Client: The target is UPF0102 protein C0593_11305 from a Marinilabiliales bacterium: MAKHLETGKQGENIAADYIASKKYKILARNWTAGHLELDIVAKKDNMLIIVEVKTRSGNLEMYNPAIAVNKQKQRQLIRAANRYILAYNINEEVRFDIISVFINGNEHAISHLEDAFYPTL

The starting nanobody, numbered sequentially: QVQLVESGGGLVQAGGSLRLSCAASGSTSGINAMGWYRQAPGKQRELVAVIYNNGYTIYADSVEGRSTISSDNAKNTVYLQLSSLKPEDTAVYYCNAKDVSGGYLDGDDQYWGQGTQVTVSS

Predicted complex (target, then binder):
């Protein structure tokens, strides 16, 4: 139980540190509005970036990021992002990214998929 | 509670080197990462480097190739070696520790030191 929670939190911390290293400005982490949640909200190049973090064990070579977030989760992220946009009067374009953090003993790998999906109206 | 104490800051000429130290004390068993951030006057605090308890490291692009973060787990201490220093490296450097043993909702499970000034003269 505790190790599982620590691994997920570690993955989120790694993802946040990774995008900070790439000059993203983190605006919020684990932002909530009711039951809606956003893992990381960031800004870069006048874009609002919504980052979903997936922590995994296993081999990066077998990973297919296109299936990392299913359609139901995409809809939830879009709803949460819209709530954030309204709450903070955001006028920038919005981009949805997925960061997968692979933790395998003392080895780590990071996959950052920019523009992972587009909101449908 | 975790207390973080930085040392090793100071005045150095451009091209020089410094080694910063940060010692953690208190309830440290839940800490899985320690690192360094810096804040120049009028600028936002930015990441410099982080080391995780399994040895994984992340460096900001601005210091990659000029910095090395390392840890001494027996002393709960992390070090940041900065080399080839430039005037733009002038900032207050803050030690940071991330605790993963807390609750399921992310609050600020981070601890911060008081900061140590690094000044790089041209």
């Amino acid at each position: 139980m505790a190790k599982h929670l620590e691994t997920g939190k570690q993955g989120e911390n790694i993802a946040a540190d990774y995008i900070a290293s790439k000059k993203y400005k983190i605006l919020a982490r684990n932002w909530t509005a009711g039951h809606l949640e956003l893992d990381i909200v960031a800004k870069k190049d006048n874009m609002l970036i919504i980052v979903e973090v997936k922590t995994r064990s296993g081999n990066l070579e077998m990973y297919n990021p296109a299936i990392a977030v299913n359609k139901q989760k995409q809809r939830q992220l879009i709803r949460a992002a819209n709530r954030y946009i309204l709450a903070y009067n955001i006028n920038e374009e919005v981009r949805f990214d997925i960061i997968s953090v692979f933790i395998n003993g003392n080895e780590h790998a990071i996959s950052h998929l920019e523009d992972a999906f587009y909101p449908t109206l | 509670q975790v207390q973080l104490v930085e040392s090793g800051g100071g005045l150095v000429q451009a091209g020089g080197s410094l080694r910063l130290s940060c010692a953690a004390s208190g309830s440290t068993s839940g800490i899985n990462a320690m690192g360094w951030y810096r804040q120049a006057p009028g600028k936002q605090r930015e990441l410099v480097a982080v080391i995780y308890n399994n040895g994984y490291t992340i460096y900001a692009d601005s210091v990659e190739g000029r910095s090395t973060i390392s840890s001494d787990n027996a002393k709960n201490t992390v070090y940041l070696q900065l080399s080839s220093l430039k005037p733009e490296d002038t900032a207050v450097y803050y030690c940071n520790a991330k605790d993963v043993s807390g609750g399921y909702l992310d609050g600020d499970d981070q601890y911060w030191g008081q900061g140590t000034q690094v000044t790089v003269s041209s």

Consultant: All structures and binding outcomes here are computational estimates, and none has been measured.

Client: The first step mutates the binder's CDR3 with K98I and G102L. What happens?

Consultant: Lys98 rests against target Asn13 and forms a salt bridge with Asp17, while Gly102 grazes target Lys9. The variant underperforms the starting design, our reference, in silico. No reliable binding arrangement emerges, possibly because isoleucine cannot pair with Asp17's negative charge.

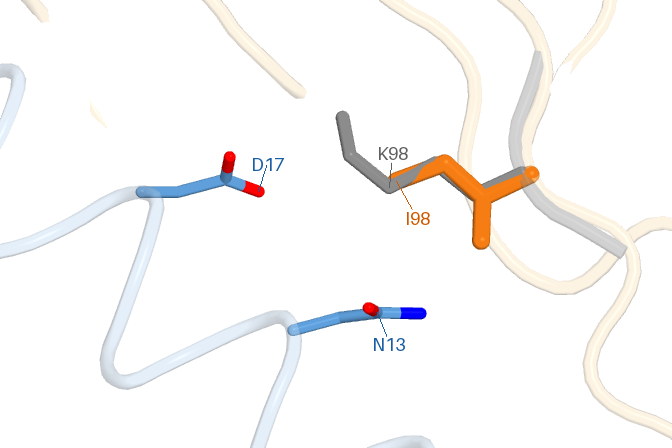
K98I beside target Asn13 and Asp17, with the old side chain gray, the new one orange and target residues blue. Here and below, any dashes link polar atoms that lie close in one sampled model; the description keeps to bonds found in a majority of the models.

Client: What about Y52W with D106R?

Consultant: Tyr52, in CDR2, contacts target Ile14 and hydrogen-bonds to Asp17 and the Asn13 backbone. CDR3's Asp106 has no lasting partner. In silico, the pair underperforms, and its placement is uncertain. Tryptophan is bulkier and lacks tyrosine's hydroxyl, which may disrupt those bonds.

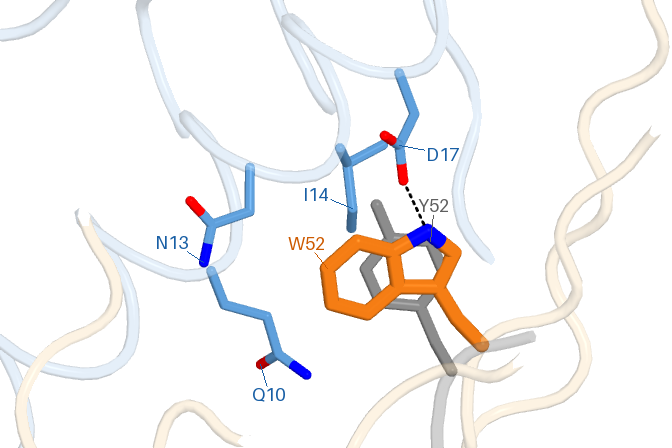
Y52W with target Gln10, Asn13, Ile14 and Asp17.

Client: And Y56N plus I58Y, both in CDR2?

Consultant: Tyr56 leans on target His108, and Ile58 on Asp17 and Tyr18. This design underperforms computationally, with no dependable model of the complex. Asparagine offers less nonpolar surface, and tyrosine may crowd the target helix.

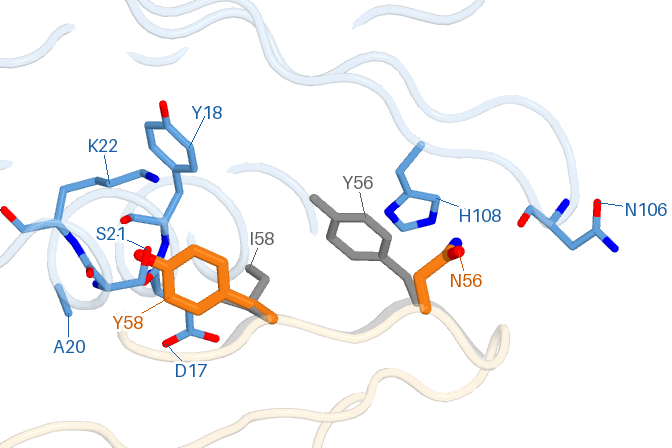
Y56N and I58Y near target Asp17, Tyr18 and His108.

Client: How do Y52I and N54M fare?

Consultant: Alongside Tyr52's bonds to the target helix, CDR2's Asn54 hydrogen-bonds to target His108 and the Gly105 backbone. The mutant underperforms in silico and cannot be placed reliably. Both replacements are nonpolar, so lost hydrogen bonding is a plausible cause.

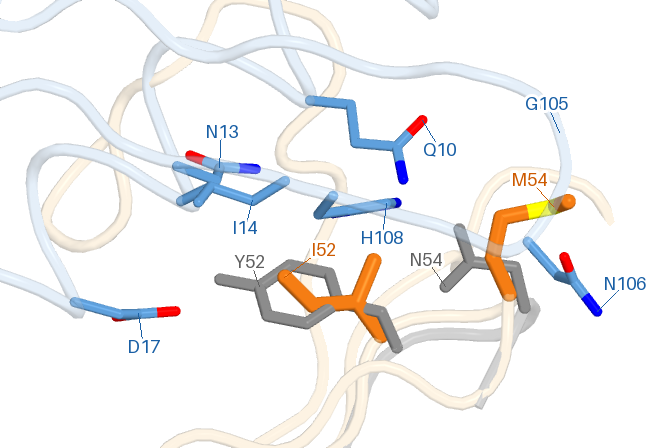
Y52I and N54M near target Asn13, Asp17, Gly105 and His108.

Client: Suppose we combine K98A and Y104T.

Consultant: Lys98 supplies the bridge to target Asp17, and CDR3's Tyr104 lies against target Leu5. Predictions have this combination underperforming, its docking unresolved. Alanine removes the charge and threonine the ring, and either loss could matter.

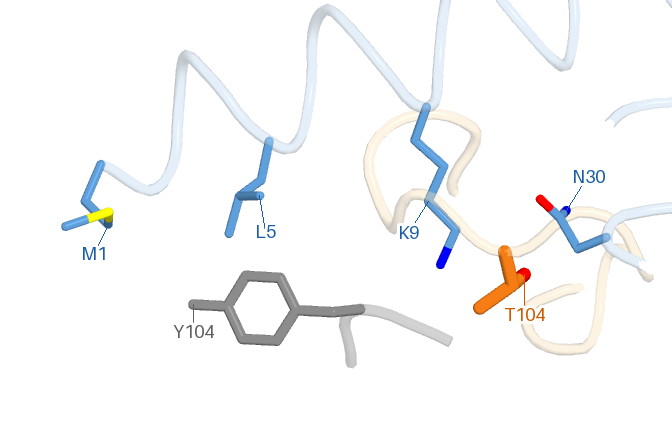
Y104T near target Leu5 and Lys9.

Client: What do V50L and Y104H do?

Consultant: Val50, in CDR2, sits against target Asp17, while Tyr104 covers Leu5. Together the mutations underperform in silico, yielding no trustworthy complex. Leucine might be too long for the space, or histidine too polar for Leu5.

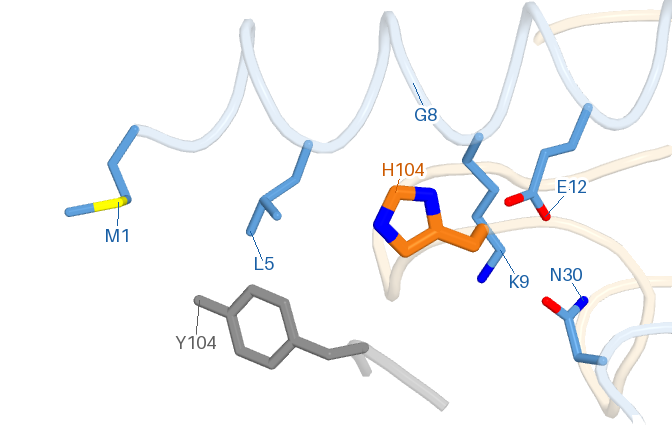
Y104H near target Leu5, Lys9 and Glu12.

Client: And N53Q with D99E?

Consultant: CDR2's Asn53 has no consistent target contact, and CDR3's Asp99 only brushes target Lys9. The variant roughly matches the reference in silico, so the starting design stays. Gln53 remains unengaged and Glu99 skims target Asn13, while a few contacts fade, including binder Asp109's packing against Lys9. These conservative changes probably sit too far toward the edge to matter much.

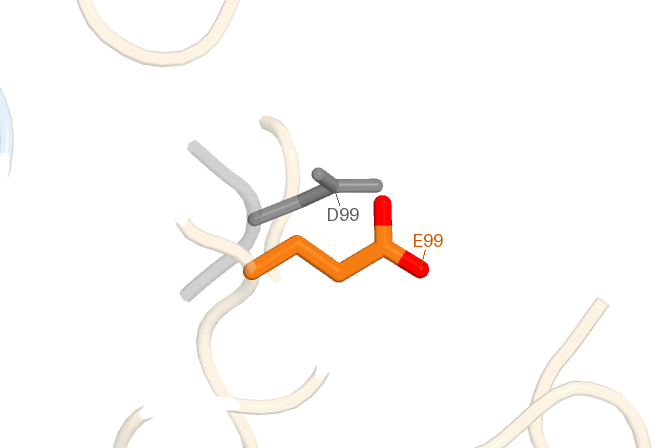
D99E, with no target residue close enough to draw.

Client: How about Y52G and Y56H?

Consultant: Tyr52 engages target Asn13, Ile14 and Asp17, and Tyr56 meets His108. The pair underperforms in silico, without a convincing fit. Glycine removes the whole side chain at 52, likely leaving a gap, though the histidine could contribute too.

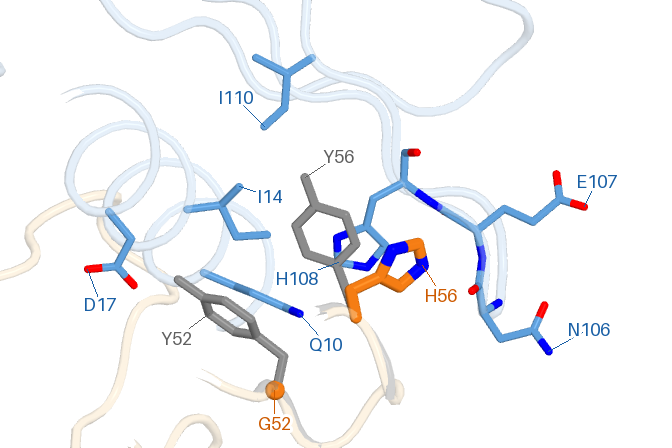
Y52G and Y56H near target Ile14, Asp17 and His108.

Client: What comes of N53S with K98R?

Consultant: Asn53 lacks a steady partner, whereas Lys98 touches target Asn13 and pairs with Asp17. This variant outperforms by a wide margin in silico and becomes the reference. The binder shifts: Arg98 keeps the salt bridge, and Ser53 hydrogen-bonds to the target's Lys3 backbone. In CDR1, Ile31 gains a backbone bond to target Ala2, and Asn32 meets Lys3 and Leu5, while Asn54 loses its bond to target Gly105. Arginine's broad charged tip may suit Asp17, and little serine may allow a closer approach, but their effects cannot be separated.

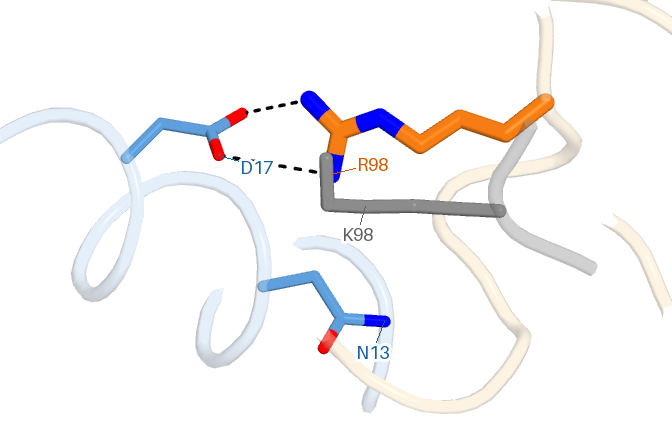
K98R beside target Asn13 and Asp17.

Client: From there, what about N32D and Y52E?

Consultant: Asn32 now rests on target Lys3 and Leu5. Tyr52 contacts Leu5 and Ile14 and still bonds to Asp17. In silico the mutant underperforms badly, with no clear docking position. Glutamate would bring a negative charge near Asp17, so repulsion is a reasonable suspect.

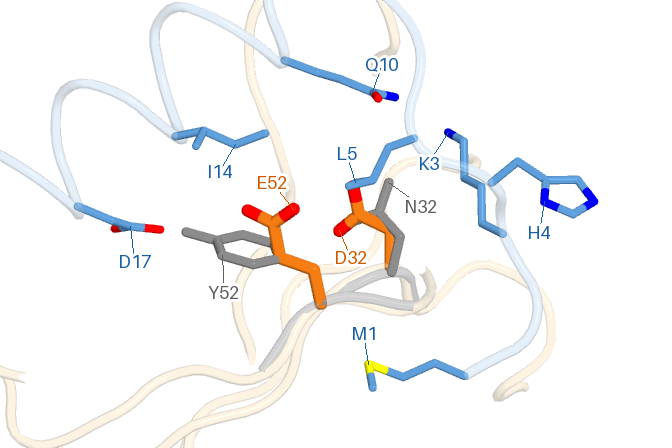
N32D and Y52E near target Lys3, Leu5, Ile14 and Asp17.

Client: And Y52V plus N54R?

Consultant: Both Tyr52 and Asn54 touch target Leu5 in this reference, with Tyr52 also reaching Ile14 and Asp17. The design heavily underperforms in silico, and its orientation is unsettled. Valine cannot supply the bond to Asp17, and charged arginine may be a poor neighbor for Leu5.

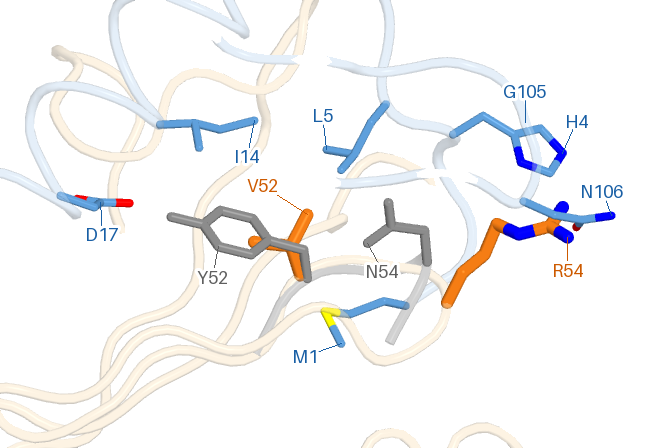
Y52V and N54R near target Leu5, Ile14 and Asp17.

Client: What if N32D comes with D108G?

Consultant: Asn32 lies against target Lys3 and Leu5, while the binder's Asp108, in CDR3, makes no regular contact. The combination outperforms in silico and is our new reference. The binder moves again, and Asp32 hydrogen-bonds to target Gln10, whose amide suits a carboxylate. Binder Asp106 reaches target Arg29 and Asn54 regains Gly105, as contacts with the target's first two residues disappear. Gly108 stays unengaged but might help by loosening the loop. Since Asp32 is tolerated here, Y52E probably drove the earlier setback.

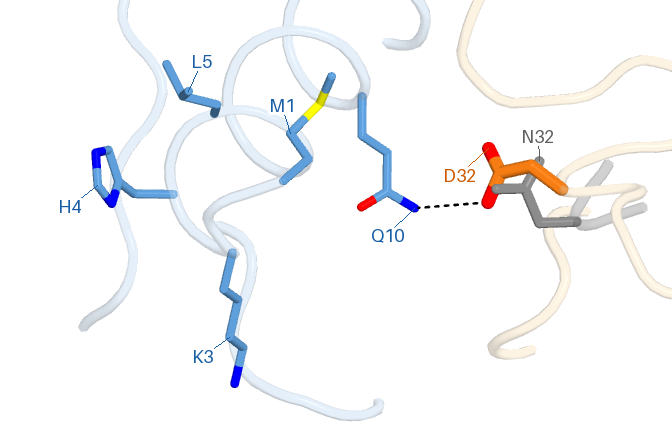
N32D near target Lys3, Leu5 and Gln10.

Client: How does I58Y do with Y59F?

Consultant: Ile58 nestles against target Asp17 and Tyr18, and neighboring Tyr59 makes only glancing contact with Ser21. Computationally this step underperforms sharply, giving no credible complex. Both variants carrying Tyr58 have lost ground, suggesting limited room, although neither tests it alone.

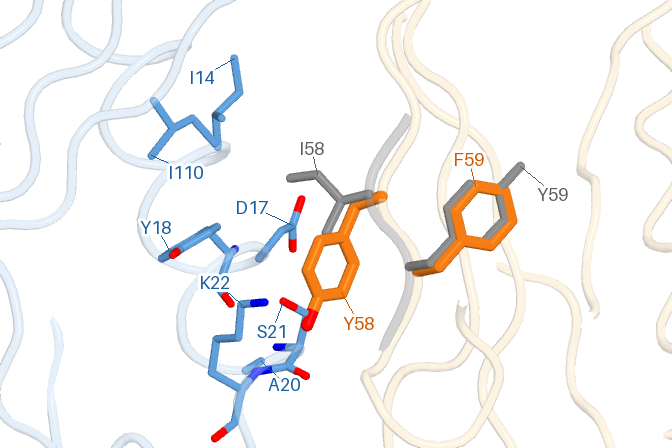
I58Y and Y59F near target Asp17, Tyr18 and Ser21.

Client: And Y52F with Y56G?

Consultant: Tyr52 contacts target Ile14 and bonds to Asp17, while Tyr56 rests on His108. The result is a large underperformance in silico, with the binder's position in doubt. Phenylalanine keeps the ring but loses the hydroxyl, and glycine gives up side-chain packing. Either could be responsible.

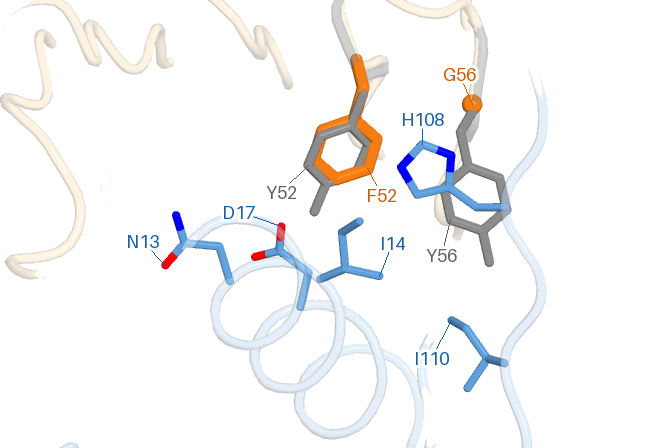
Y52F and Y56G near target Ile14, Asp17 and His108.

Client: What about M34V and Y56L?

Consultant: CDR1's Met34 has no persistent target contact at this stage, and Tyr56 lies against target His108. This pair outperforms in silico and becomes the reference. Leu56 fits against target Ile14, His108 and Ile110, and Tyr52 adds contacts with Gln10 and Asn13, although Asn54 loses its bonds to Gly105 and His108. Leucine plausibly suits this largely nonpolar patch better than tyrosine, asparagine, histidine or glycine. Val34 makes no steady contact, but an indirect contribution remains possible.

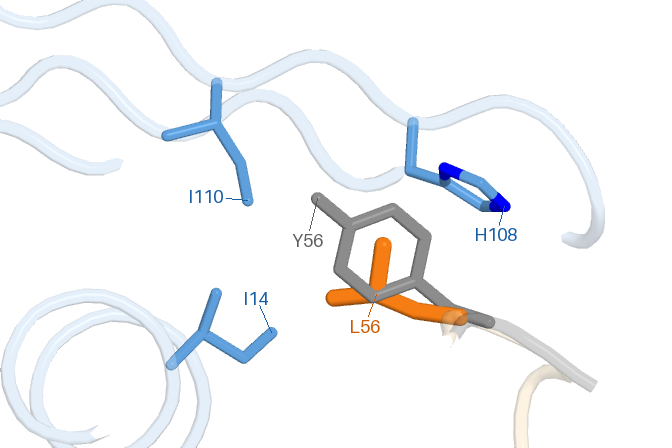
Y56L with target Ile14, His108 and Ile110.

Client: Which design comes out best overall?

Consultant: That one, carrying N32D, M34V, N53S, Y56L, K98R and D108G. It far outperforms the start in silico, with a confidently predicted interface.

Its sequence: QVQLVESGGGLVQAGGSLRLSCAASGSTSGIDAVGWYRQAPGKQRELVAVIYSNGLTIYADSVEGRSTISSDNAKNTVYLQLSSLKPEDTAVYYCNARDVSGGYLDGGDQYWGQGTQVTVSS

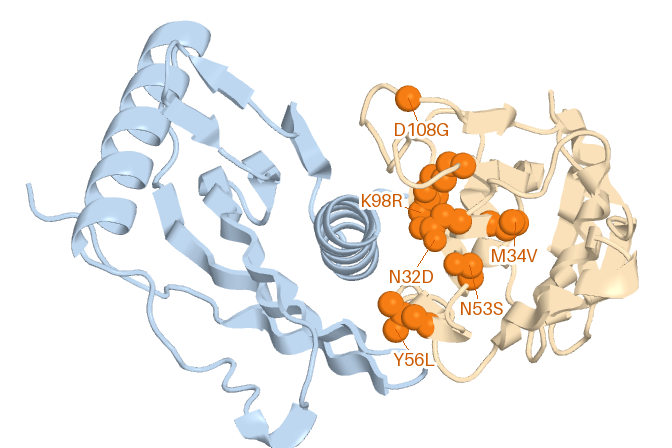
The final complex, with the target pale blue, the binder pale orange and mutated side chains as orange spheres.

Client: So what does this target want from a binder?

Consultant: The predictions favor a binder centered on the target helix around Asp17. That acid takes a salt bridge from a positive residue at binder position 98, arginine in the best design, and a hydrogen bond from Tyr52. Compact nonpolar side chains surround them: Val50 and Ile58 against the helix, and Leu56 against target Ile14, His108 and Ile110.

Around the edges, the models favor acidic binder residues, with Asp32 bonding to target Gln10, framework Asp61 pairing with Lys22, and Asp106 with Lys9 and Arg29. Binder Val100 adds packing against target Glu6, Lys9 and Gln10.

They disfavor replacing Tyr52, removing the charge at 98, putting tyrosine at 58, or using asparagine, histidine or glycine at 56. Because the mutations came in pairs, each of these preferences remains an inference.